A tyrosine juts from a helix on this target, a flavodoxin-like domain-containing protein from Alphaproteobacteria. Hydrophobic side chains line the helix, and loops rich in glycine and polar residues lie beside it. The starting binder is a 64-residue miniprotein with two helices.

Target: MTSHLEQKNQHHSRTTMDAERPLRVLIIYYSRTGTTKKLAKVLAEMLNADLAEIRCDRYRPGIFRYLRAGYDSVRIKLPPIRFPPMAPHDYDLVLIGGPVWTSYPALPLRSFLAHPPGLPPRIGLFLTYGGHSDPVVAFEAMAASLSQPVAERLAVKAQHVADGSYVTAARAFAEVLSKVYRDGFKV

Starting binder: VNPPNPQGVTPAEALRLLRRILRLWLAARRIKREGGDPALREAIKAEIRRIFARFFDIDNVPDA

Computed backbone of the complex, before any changes:
Amino acid sequence: MTSHLEQKNQHHSRTTMDAERPLRVLIIYYSRTGTTKKLAKVLAEMLNADLAEIRCDRYRPGIFRYLRAGYDSVRIKLPPIRFPPMAPHDYDLVLIGGPVWTSYPALPLRSFLAHPPGLPPRIGLFLTYGGHSDPVVAFEAMAASLSQPVAERLAVKAQHVADGSYVTAARAFAEVLSKVYRDGFKV
Amino acid sequence: VNPPNPQGVTPAEALRLLRRILRLWLAARRIKREGGDPALREAIKAEIRRIFARFFDIDNVPDA
């Protein structure tokens, strides 16, 4: 058991150097067809983040699975999910995101949020959505599943991911999250 | 507690719309299989996308 606080000798120097280290960021996301995955990857590049994908075999591509996703979304029937081993509490910042289905977060993302692993105090949220949804309700549902306050939110139309116009908003989101950390925000 | 659907679509209405989408998708698939008019097939696919984008806002509709 070593933390950077256990000894004053070399660990003291190491603790001092760790105080100026880059932000450790984890991005947890669900993506059915790749739109949210593209956004998550760009955010990971901007924040030098680790990625953890929530997977849901129930809603893999295909017409019947697409119709099942629609039906389950109206019924709010939460699917089984898989995700890699992760320790989100070990990060300074965790981002959580997915697509919007029927004005709510996609069901696999809701399954994750129903029993989230331990999360750090600083959370950011991101959603991809179509032209007819208002993502505000979806963000409220995600925030209601969290005990931490949400530091920042990003909503991007799927159309803007496809044409690349989302990058300006994604950069601003990443910069705000990084700046708040540097300004000495404490839990 | 599950919040209400903001579009006001009941489960019964949503099921009817999903059935409509399936029927359209099968029609588009039949046109492709039988060598029918590709413009008609694309019009059907566009209608499917329009219904879904208007009511469900789920990821891209699978190609028929």

The tyrosine is the target's Y66. All structures and outcomes here are computed, with no binding measurements behind them. Changes are always to the binder, and each trial builds on the best design so far.

## Trial 1: A53V, F56L, D59V

In helix 2, A53 grazes target H132, and F56 shares a backbone hydrogen bond with target T102. Loop residue D59 meets target T33, P99 and Y66. The changes are computed to be unfavorable. The variant has no reliable pose, so the cause cannot be traced.

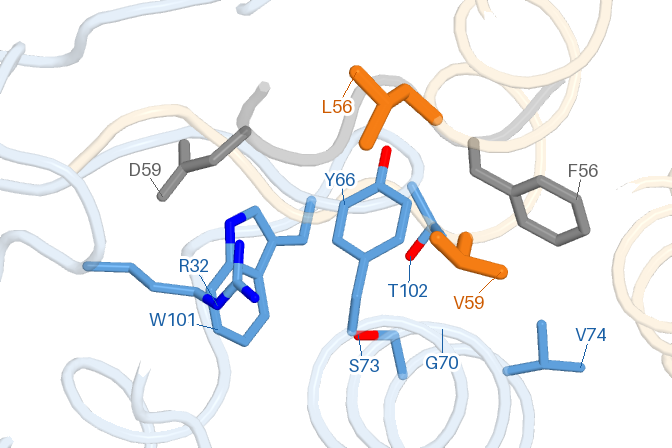
D59V and F56L, laid onto the earlier pose near target Y66, W101 and T102, with old side chains gray, new ones orange and target residues blue. Dashes in these pictures mark polar contacts in a single prediction; the discussion ignores those that don't recur across predictions.

## Trial 2: L18N, L22R, D59V

D59V returns with changes to helix 1, where L18 rests on target L67 and Y71, and L22 on target F64 and L67. Predicted affinity falls. Again the placement is uncertain, though polar side chains probably suit this greasy surface poorly.

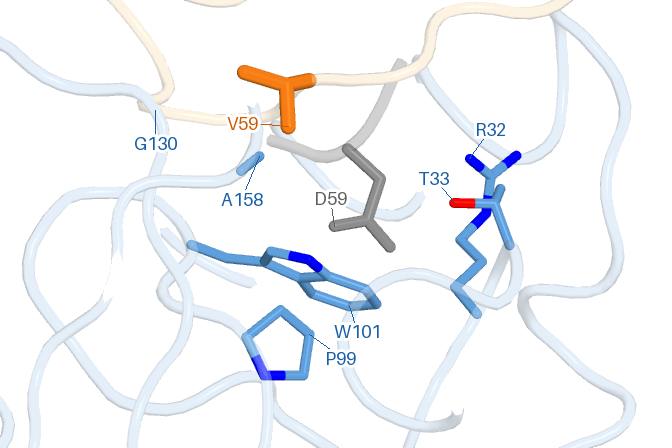
D59V near target R32, T33, P99 and W101.

## Trial 3: N5S, Q7Y, F52H

In the opening loop, N5 brushes target T102, and Q7 brushes target S103, H132 and S133. F52, in helix 2, leans on target Y66.

Predicted affinity rises sharply, and all three changes carry forward. S5 remains peripheral, Y7 hydrogen-bonds to target S103, and H52 adds a hydrogen bond to its packing on Y66. Binder D59 gains a salt bridge to target R32 and a hydrogen bond to target W101. These polar links plausibly help, but no single change can be credited.

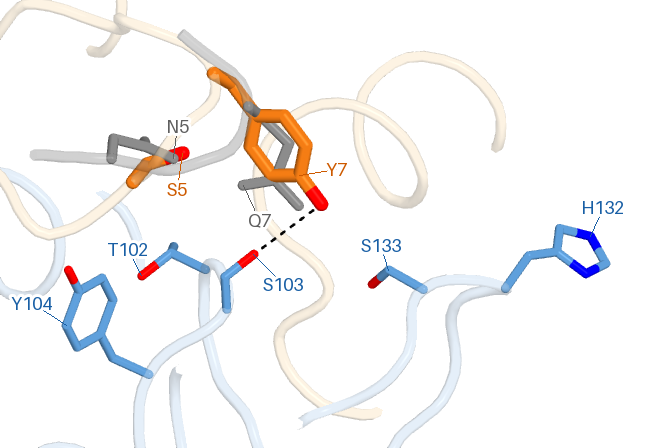
Q7Y and N5S near target T102, S103 and Y104.

## Trial 4: L18F, H52G, I58M

L18 covers target L67, G70 and Y71, H52 holds target Y66, and loop residue I58 nestles against target Y66, A69 and W101.

This variant is much less likely to bind, by the model. F18 keeps the same partners, but G52 scarcely reaches Y66, M58 finds no stable contact, and binder D59 loses its salt bridge. A loosened grip around Y66 is the likely cost.

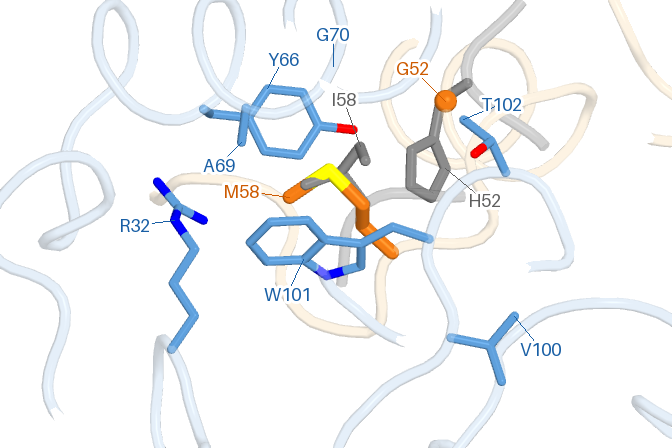
I58M and H52G near target Y66, A69 and W101.

## Trial 5: P4N, A53D

P4, in the opening loop, skims target Y104, while A53 has no lasting contact. The pair is predicted to strengthen binding, and both changes are kept.

N4 only grazes target V74, and D53 target H132. Binder N60 gains a hydrogen bond to target T33, while binder V61 leaves Y66. The benefit may be indirect, since the new side chains' contacts explain little.

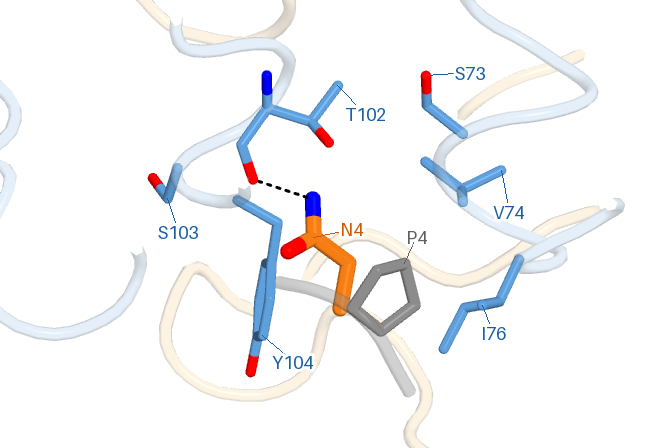
P4N near target V74 and Y104.

## Trial 6: N4K, L15D

N4 lies at the edge of target V74, and L15, in helix 1, rests on target Y71. Predicted affinity holds about level, so neither change is adopted.

K4 makes no lasting contact. D15 still meets Y71 and forms a salt bridge with target R75, which may offset the loss of leucine's hydrophobic surface.

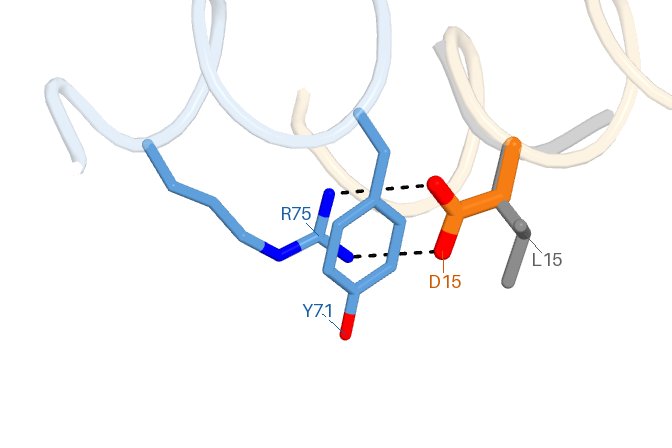
L15D beside target Y71 and R75.

## Trial 7: N4D, I58F

N4 is peripheral, whereas I58 sits among target Y66, A69 and W101. These changes are computed to be strongly unfavorable.

D4 has no stable partner. F58 keeps isoleucine's neighbors and adds target G70, but binder Y7 loses its hydrogen bond and binder D57 its packing on target G130. The bulkier ring may push nearby contacts out of place.

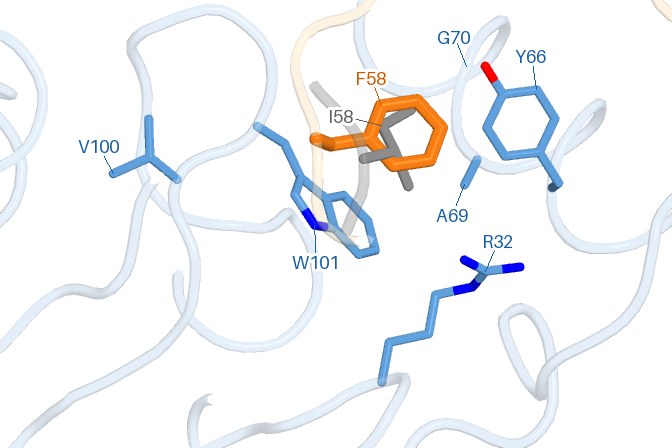
I58F among target Y66, A69, G70 and W101.

## Trial 8: V1L, A14D

V1, at the binder's tip, has no regular partner, and A14, in helix 1, lies against target V74. The model makes this variant far less likely to bind.

L1 stays free, while D14 presses a carboxylate against V74. Stripping water from a charge beside a hydrophobic side chain is costly, making A14D the likelier cause.

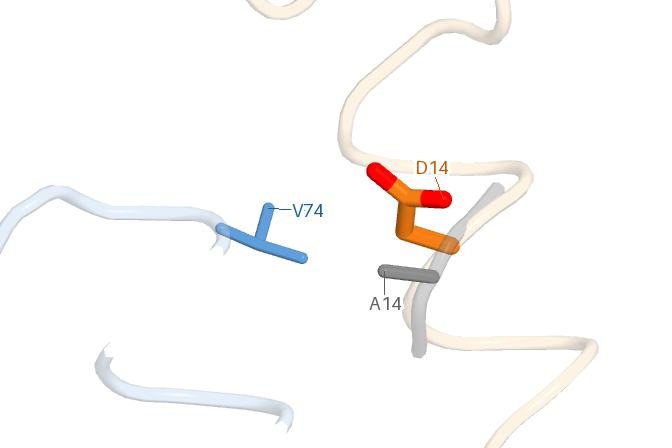
A14D against target V74.

## Trial 9: P3F, H52I

Loop residue P3 lightly touches target I76 and Y104, and H52 both packs against and hydrogen-bonds to target Y66. Predicted affinity drops steeply.

F3 reaches target V74. I52 still leans on Y66, but its side chain cannot hydrogen-bond, and binder D59 no longer packs on target R32. Hydrophobic contact alone may be too little at position 52.

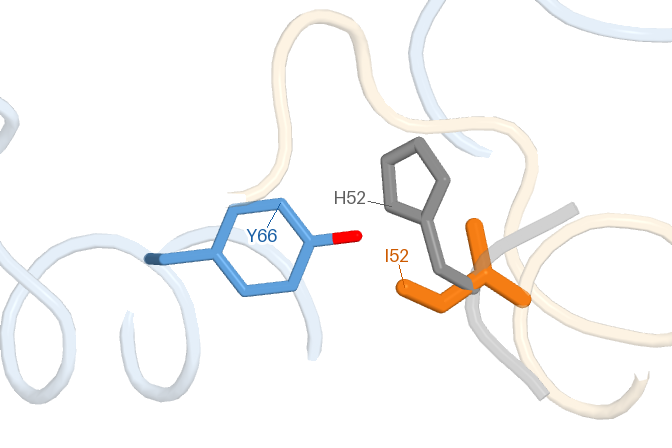
H52I beside target Y66.

## Trial 10: H52D, D57G, A64V

H52 engages target Y66, loop residue D57 hydrogen-bonds to the backbone of target G130 and G131, and terminal A64 has no steady partner. The set is predicted to weaken binding.

D52 preserves both kinds of contact with Y66, and V64 stays free. G57 only skims the target's loops, and binder D59 loses its links to target R32 and W101. Removing the D57 carboxylate probably unsettles this stretch.

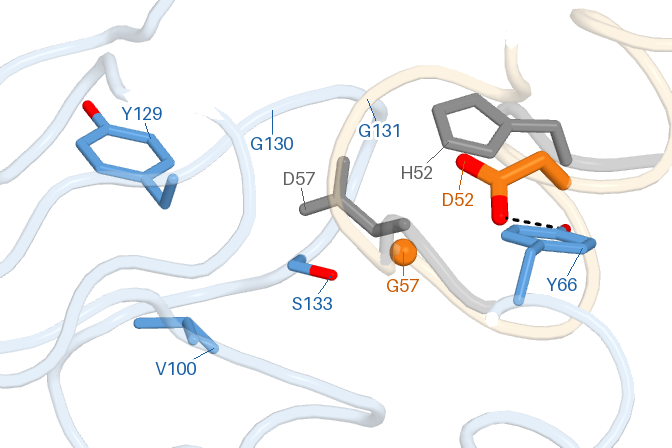
D57G and H52D near target Y66, G130 and G131.

## Trial 11: I21R, F56L, D57T

I21, in helix 1, touches target L67. F56 lies over target G70 and pairs with the backbone of target T102, while D57 holds target G130 and G131.

The combination is computed to be highly unfavorable. No dependable pose emerges, so a charge beside L67, the missing ring and the missing carboxylate all remain suspects.

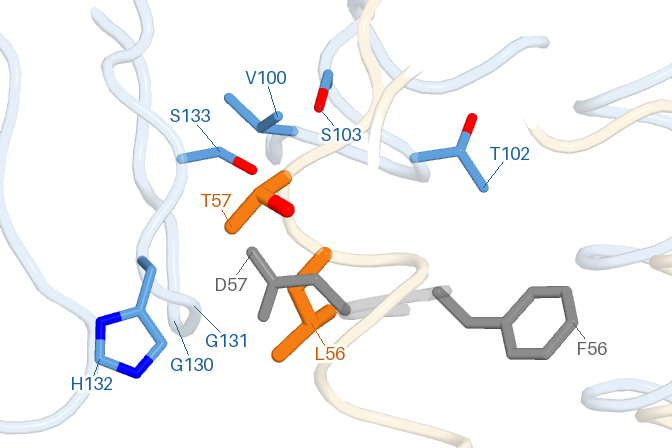
D57T and F56L, laid onto the earlier pose near target T102, G130 and G131.

## Trial 12: L22E, F56L

L22 spans target F64 and L67, and F56 contacts target G70 and T102. Binding is predicted to weaken greatly.

The binder shifts. E22 keeps only L67, and L56 moves onto target Y66 without the backbone bond to T102. Glutamate likely suits the hydrophobic patch poorly, and leucine may not fill the space over G70 as a flat ring does.

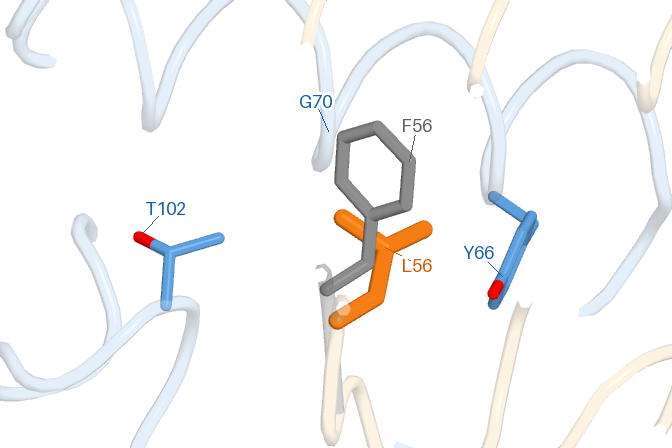
F56L near target Y66, G70 and T102.

## Trial 13: V9I, R29K

Loop residue V9 just reaches target V74, and R29, in helix 1, has no stable contact. Predicted affinity is essentially unchanged, and the best design so far stands.

I9 now packs against V74, while K29 stays uninvolved. Extra packing at this rim seems to add little.

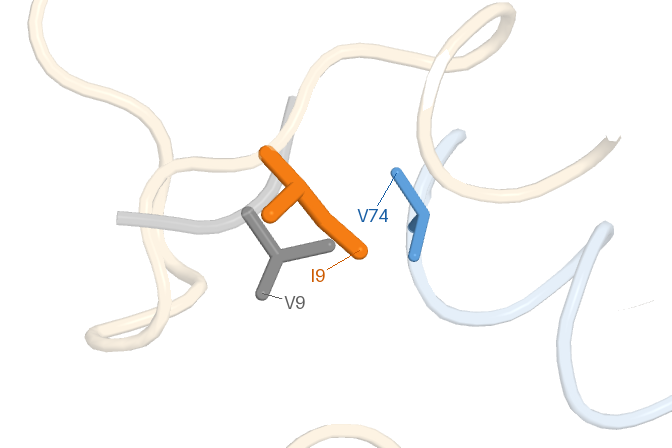
V9I beside target V74.

## Trial 14: V1M, I58Q

V1 has no fixed partner, and I58 fits against target Y66, A69 and W101. By the model, the result is much less likely to bind.

M1 remains free. Q58 hydrogen-bonds to target R32 but gives up A69, and binder Y7 and N60 lose their hydrogen bonds. Methionine, phenylalanine and glutamine here all accompany large predicted losses, suggesting that isoleucine's compact, branched shape matters, though none is tested alone.

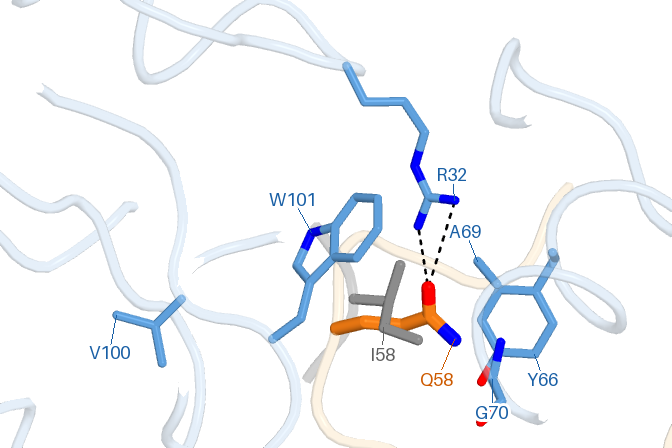
I58Q near target R32, Y66, A69 and W101.

## Trial 15: Y7R, P11E, L22A

Y7 hydrogen-bonds to target S103. In helix 1, P11 rests on target V74 and R75, and L22 on target F64 and L67. Predicted affinity falls a long way.

E11 adds a salt bridge to R75, but R7 merely brushes target H132, and A22 no longer reaches F64. The lost contacts apparently outweigh the new charge pair.

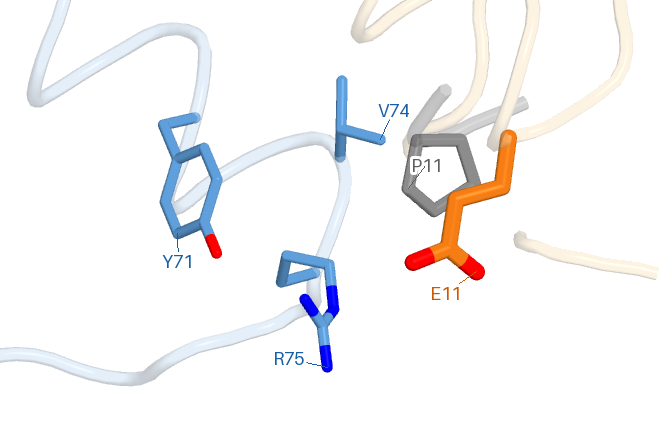
P11E near target V74 and R75.

## What the target wants

The best design overall comes from trial 5 and carries P4N, N5S, Q7Y, F52H and A53D. It is predicted to bind far better than the start, with a confidently modelled interface.

Final binder: VNPNSPYGVTPAEALRLLRRILRLWLAARRIKREGGDPALREAIKAEIRRIHDRFFDIDNVPDA

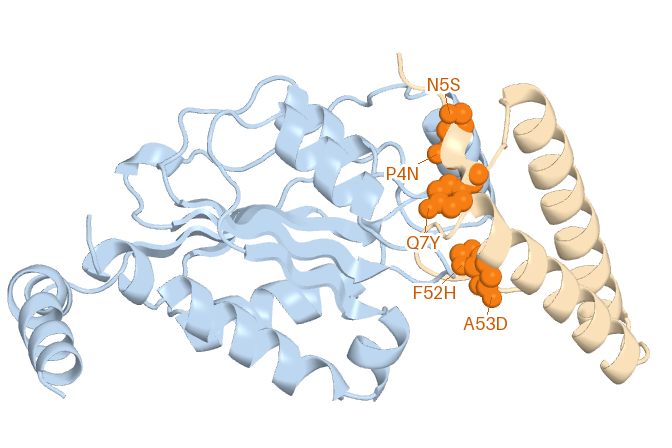
The final complex, with the target pale blue, the binder pale orange and side chains that differ from the start as orange spheres.

The predictions favor a hydrophobic face on binder helix 1, with small A14 against target V74 and L18, I21, L22 and W25 along target Y71, L67, F64 and I63. Around target Y66, they favor a side chain that both packs and hydrogen-bonds at binder position 52, a ring at 56 over target G70, and isoleucine at 58.

The target's loops appear to want polar partners: binder Y7 for S103, D57 for the G130 and G131 backbone, D59 for R32 and W101, and N60 for T33.

Because every trial combines changes, these preferences are inferences. The predictions argue against charges at binder positions 14, 21 and 22, shrinking L22, and replacing any of F56 through D59. Salt bridges to target R75 bring no net predicted gain in the combinations tried.